# A nanobody against an anti-sigma factor antagonist

The target, an anti-sigma factor antagonist from Alphaproteobacteria, has just one histidine. It lies in a largely helical site, alongside leucines, phenylalanines and polar residues.

Target: MSGTISVERSDKETVINIKGRFNFEMHSQFRTAYQEDTSKGQKGRKFVIDLSGTEYIDSSALGMLLLLREEAGTNESDIEIINAKPEIRKILETANFQRLFKIS

Starting nanobody: QVQLQESGGGLVQAGGSLRLSCATSTHLSSIQAVAWFRQAPGKEREFVAVLFIDGGYTDYANSVKNRFTISRDNAKNTVYLQMNSLKPEDTAVYYCAALLKLRLGTGVVPRLNWGQGTQVTVSS

Every structure and binding effect here comes from computation, not measurement. Numbering is sequential along each chain, not an antibody scheme. Each variant is compared with the template, the best design so far, and mutations are always in the binder.

## Arginine in place of Asp59, lysine in place of Gly107

Asp59 in CDR2 hydrogen-bonds to the target's His27; Gly107 in CDR3 grazes the target's Asn96 and Arg99. With both mutations, binding is expected to decrease greatly. No reliable pose emerges; perhaps the long, positive side chains fit poorly.

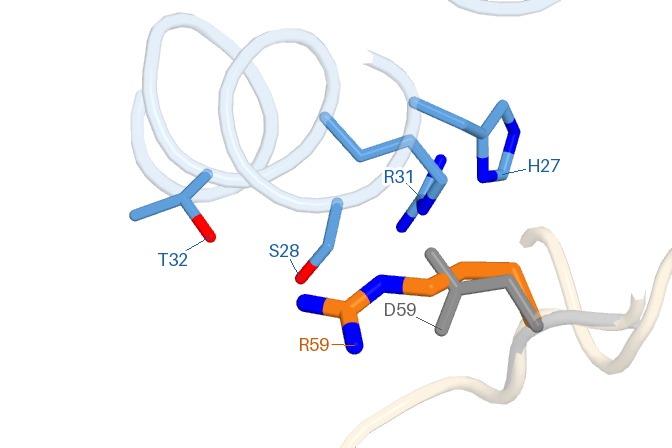
Arginine in place of Asp59, laid onto the template's pose near target His27 and Arg31, with the old side chain gray, the new orange and the target blue. Each close-up shows one of several predicted models, with close polar atoms joined by dashes; some don't hold up in repeat predictions, and the text doesn't count them.

## Serine in place of Phe52, phenylalanine in place of Pro110

Phe52 in CDR2 lies against target Phe24, His27, Ser60 and Met64; Pro110 in CDR3 meets target Leu66, Phe97 and Leu100. Engagement likely fades sharply. The pose is uncertain, but serine may leave a gap and phenylalanine may crowd its neighbours.

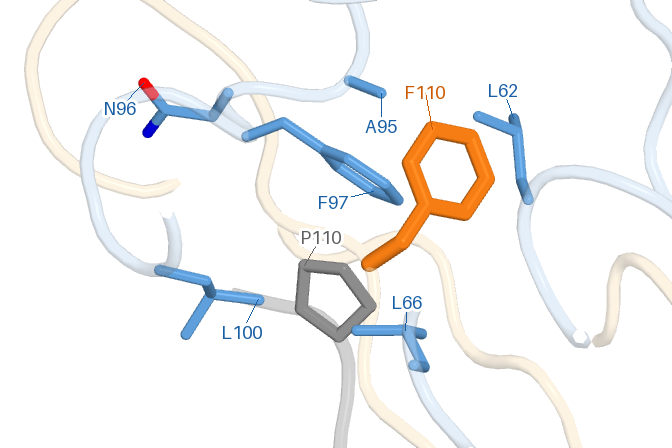
Phenylalanine in place of Pro110, near target Leu66, Phe97 and Leu100.

## Isoleucine in place of Pro110, aspartate in place of Leu112

Consider changing the same proline along with CDR3's Leu112, which touches target Leu67 and Glu70. Predicted binding worsens greatly, again without a dependable pose. Aspartate could repel that glutamate, and losing proline could loosen the loop.

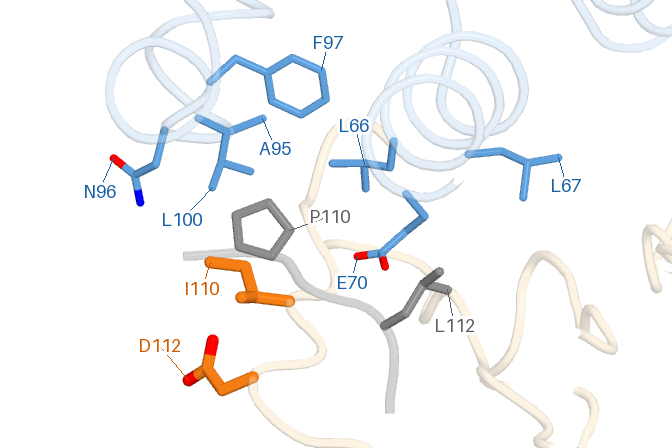
Isoleucine in place of Pro110 and aspartate in place of Leu112, near target Phe97 and Glu70.

## Proline in place of Ala35, arginine in place of Val109

Ala35 in CDR1 brushes target Leu67; Val109 in CDR3 rests on target Arg99 and Leu100. The modelled grip loosens, and the binder cannot be placed confidently. Backbone strain from proline or repulsion between arginines could be responsible.

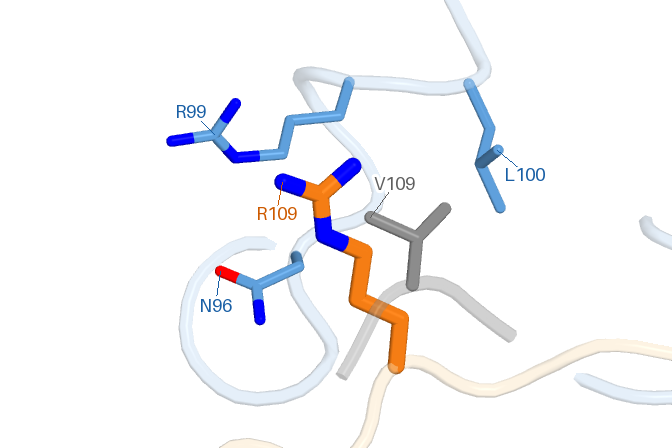
Arginine in place of Val109, near target Arg99 and Leu100.

## Glutamate in place of Gln32

Gln32 in CDR1 touches and hydrogen-bonds to target Ser59. Carrying glutamate, the binder is predicted to attach more firmly, and this becomes the template. The Ser59 contacts persist and do not explain the gain, though a carboxylate may accept the hydrogen bond more strongly.

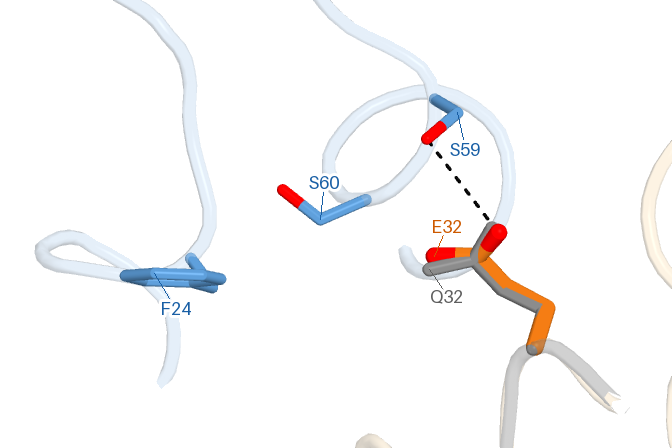
Glutamate in place of Gln32, near target Ser59 and Ser60.

## Phenylalanines in place of Leu102 and Leu104

In CDR3, Leu102 touches target Leu62, and Leu104 touches target Thr94 and Ala95. If both mutations are applied, computed binding goes up greatly, and both carry forward.

Phe102 now also reaches target Ser59, Leu66 and Phe97, while Phe104 adds target Leu62. The binder's Phe52 leaves target His27. The broad rings probably cover this hydrophobic patch more fully, although their separate contributions are unknown.

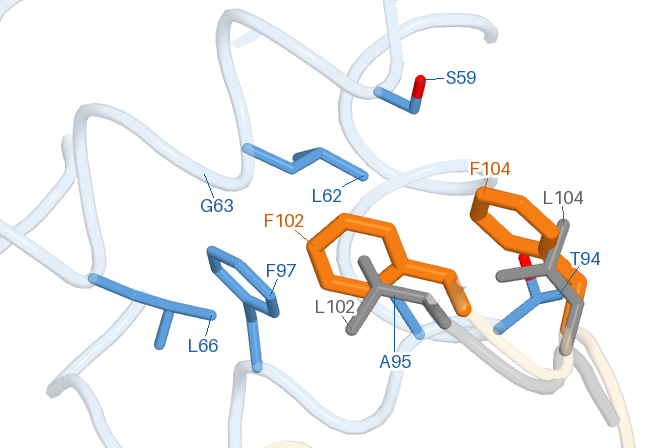
Phenylalanines in place of Leu102 and Leu104, near target Leu62, Leu66, Thr94 and Phe97.

## Lysine in place of Gly105

Gly105 in CDR3 forms a backbone-to-backbone hydrogen bond with target Thr94. With lysine, binding is expected to decrease. The bond disappears and lysine scarcely reaches the threonine, suggesting that the loop needs a conformation that glycine adopts easily.

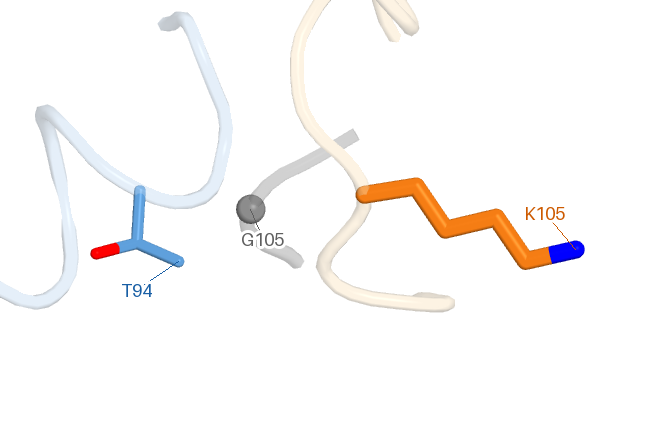
Lysine in place of Gly105, near target Thr94.

## Tryptophan in place of Phe52

In the template, Phe52 rests on target Ser60. The tryptophan variant's engagement likely intensifies, making it the new template.

Trp52 covers target Gly63, Met64 and Leu67, and the binder's Phe47 and Val50 also gain contact with that leucine. The binder's Asp59 trades target Ser28 for Arg31. The larger ring plausibly exploits the room over the glycine and completes a hydrophobic cluster.

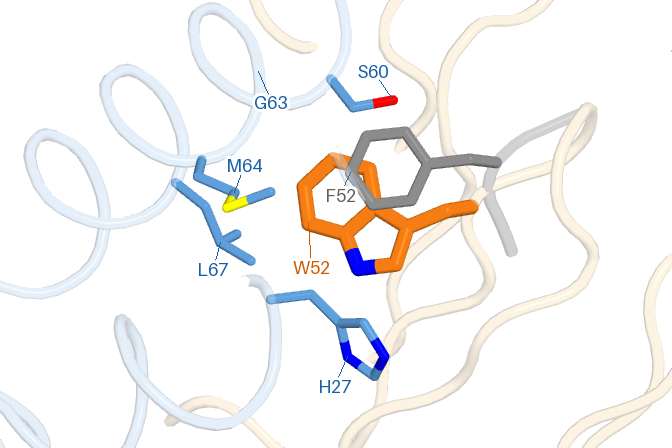
Tryptophan in place of Phe52, near target Gly63, Met64 and Leu67.

## Phenylalanine in place of Leu99, leucine in place of Phe104

Consider this exchange in CDR3, where Leu99 touches target Leu66 and Phe104 spans target Leu62, Thr94 and Ala95. It tends to worsen predicted binding. Phe99 meets target Gly63 instead, Leu104 keeps only Thr94, and Trp52 leaves target Leu67. Either mutation might disturb the hydrophobic fit.

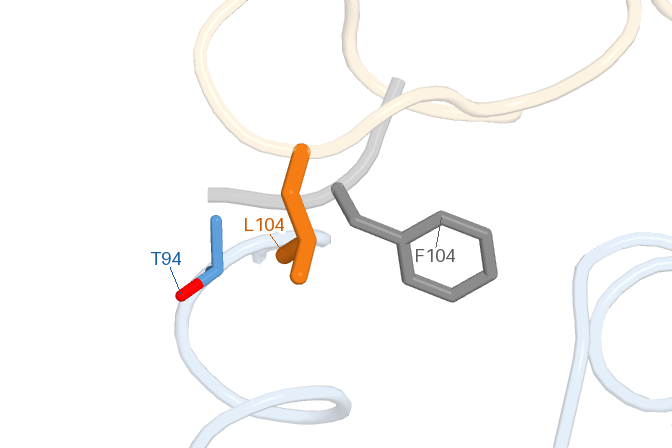
Leucine in place of Phe104 near target Thr94, with the old binder laid onto the new pose.

## Leucine in place of Val109, alanine in place of Pro110

Val109 and Pro110 together cover target Leu66, Phe97, Arg99 and Leu100. The modelled grip loosens markedly. Leu109 shifts to target Asn96, Ala110 keeps only Phe97, and the binder's Arg45 loses its salt bridge to target Glu70. Shape seems to matter here as well as hydrophobicity.

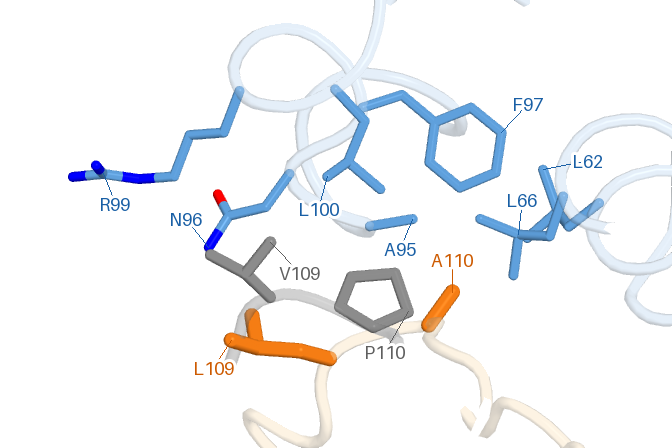
Leucine in place of Val109 and alanine in place of Pro110, near target Asn96, Phe97 and Leu100.

## Glutamine in place of Leu99, leucine in place of Gly107

Leu99 sits on target Leu66, and Gly107 skims target Asn96. Carrying both mutations, the binder is predicted to attach far less firmly. Those contacts persist, so they explain little. Possibly a polar amide suits the leucine surface badly, or the loop needs glycine.

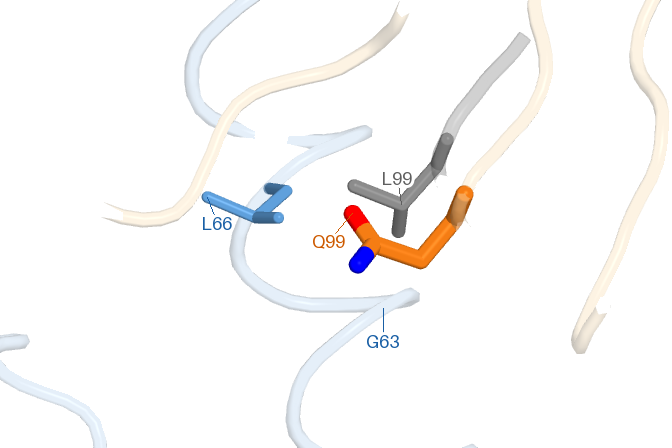
Glutamine in place of Leu99, near target Gly63 and Leu66.

## Proline in place of Leu100, leucine in place of Phe104

The binder's Leu100 has no stable target contact; Phe104 covers target Leu62, Thr94 and Ala95. If both are changed, computed binding goes down. Pro100 also stays clear of the target, Leu104 loses Leu62, and the binder's Phe47 and Trp52 leave target Leu67. Reduced coverage or a proline-distorted loop could explain this.

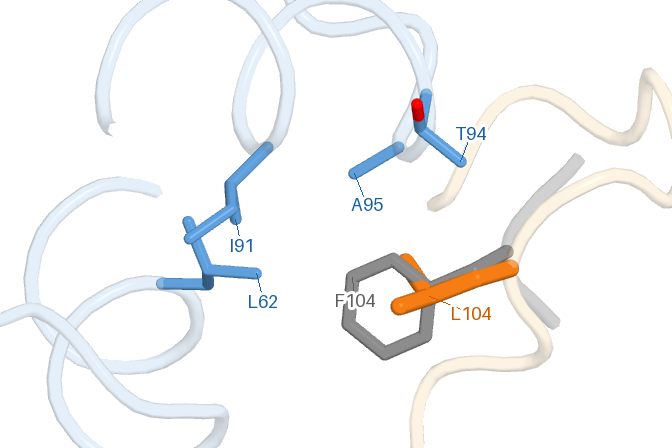
Leucine in place of Phe104, near target Leu62, Thr94 and Ala95.

## Phenylalanines in place of Gly105 and Gly107

Gly105 bonds to the backbone of target Thr94, while Gly107 lies lightly against target Asn96. With these rings, binding is expected to decrease greatly. Neither makes much contact, and the backbone bond is lost, as with lysine at 105. Added bulk apparently brings little here.

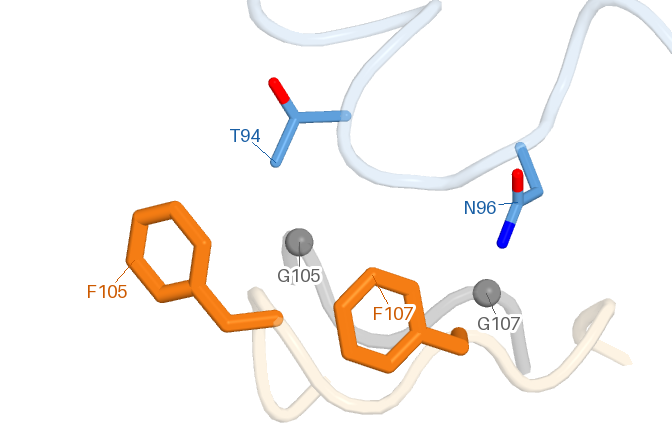
Phenylalanines in place of Gly105 and Gly107, near target Thr94 and Asn96.

## Threonine in place of Tyr57, isoleucine in place of Thr58

In CDR2, Tyr57 leans on target Phe24 and His27, and Thr58 grazes that histidine. Engagement likely fades. Thr57 retains only His27, Ile58 makes no lasting contact, and the binder's Asp59 and Asn62 lose hydrogen bonds to target His27 and Glu36, respectively. Lost aromatic packing may contribute.

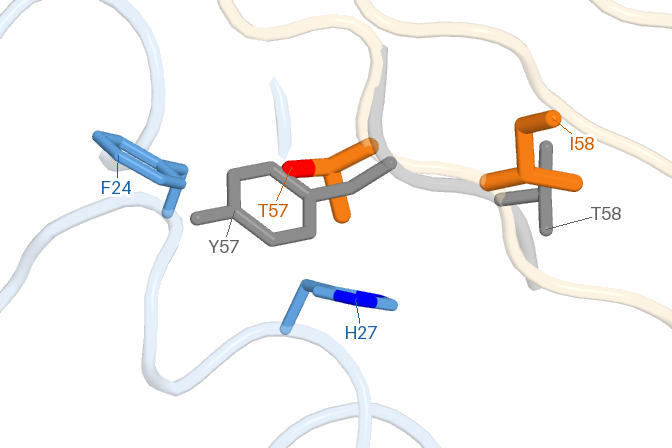
Threonine in place of Tyr57 and isoleucine in place of Thr58, near target Phe24 and His27.

## Phenylalanine in place of Trp52, leucine in place of Phe104

Consider restoring these starting residues, where Trp52 covers target Gly63, Met64 and Leu67, and Phe104 covers target Leu62, Thr94 and Ala95. Predicted binding worsens greatly. Phe52 meets target His27, Ser60 and Met64, while Leu104 touches only target Ile91. Both smaller side chains probably fill their sites less well.

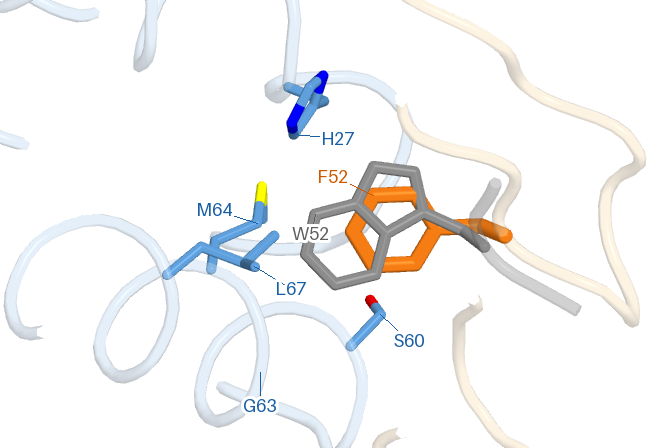
Phenylalanine in place of Trp52, near target His27, Ser60 and Met64.

## Glutamine in place of Asp59

Asp59 hydrogen-bonds to target His27 and touches target Arg31. With glutamine, the modelled grip neither tightens nor loosens appreciably, and the template stays. Gln59 hydrogen-bonds to Arg31 and the His27 backbone, while Glu32 loses its bond to the target's Ser60 backbone. Negative charge at 59 appears dispensable.

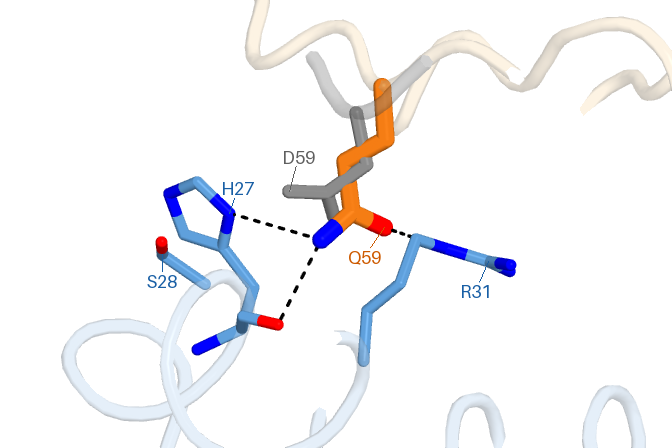
Glutamine in place of Asp59, near target His27 and Arg31.

## Tyrosine in place of Phe104

Phe104 lies across target Leu62, Thr94 and Ala95. Carrying tyrosine, the binder is predicted to attach about as firmly, so the template is retained. The contacts are the same, suggesting that the ring does the work and the hydroxyl adds little.

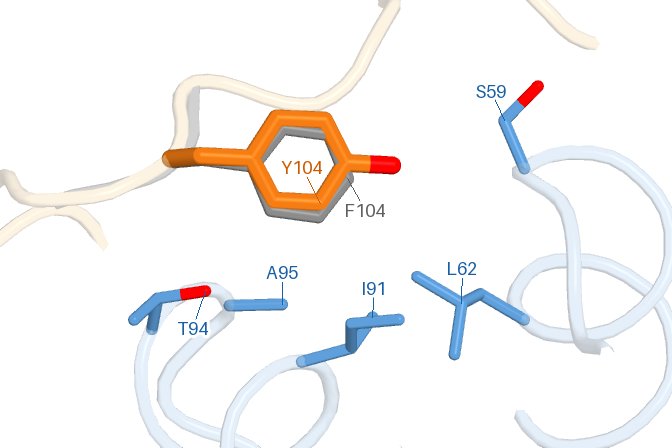
Tyrosine in place of Phe104, near target Leu62, Thr94 and Ala95.

## What the target wants from a binder

The best design carries Glu32, Trp52, Phe102 and Phe104. It has a confidently modelled interface and is predicted to bind far better than the start.

Final nanobody: QVQLQESGGGLVQAGGSLRLSCATSTHLSSIEAVAWFRQAPGKEREFVAVLWIDGGYTDYANSVKNRFTISRDNAKNTVYLQMNSLKPEDTAVYYCAALLKFRFGTGVVPRLNWGQGTQVTVSS

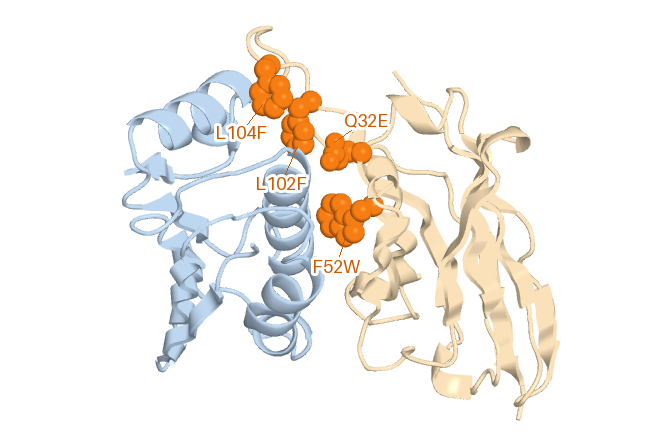
The final complex, target pale blue and binder pale orange, with side chains that differ from the start as orange spheres.

The predictions favor large aromatics on the target's hydrophobic helices: tryptophan at binder position 52 over target Gly63, Met64 and Leu67, and phenylalanine at 102 with phenylalanine or tyrosine at 104 around target Leu62. Among polar contacts, they favor glutamate at binder position 32 beside target Ser59, and accept aspartate or glutamine at 59 beside target His27.

They also favor keeping the binder's Gly105 for its backbone bond. Tyr57, Leu99, Gly107, Val109, Pro110 and Leu112 look worth preserving too, though each is changed only in pairs. The changes to avoid, on these predictions, are shrinking the aromatics, enlarging the CDR3 glycines and putting charge against the hydrophobic surface.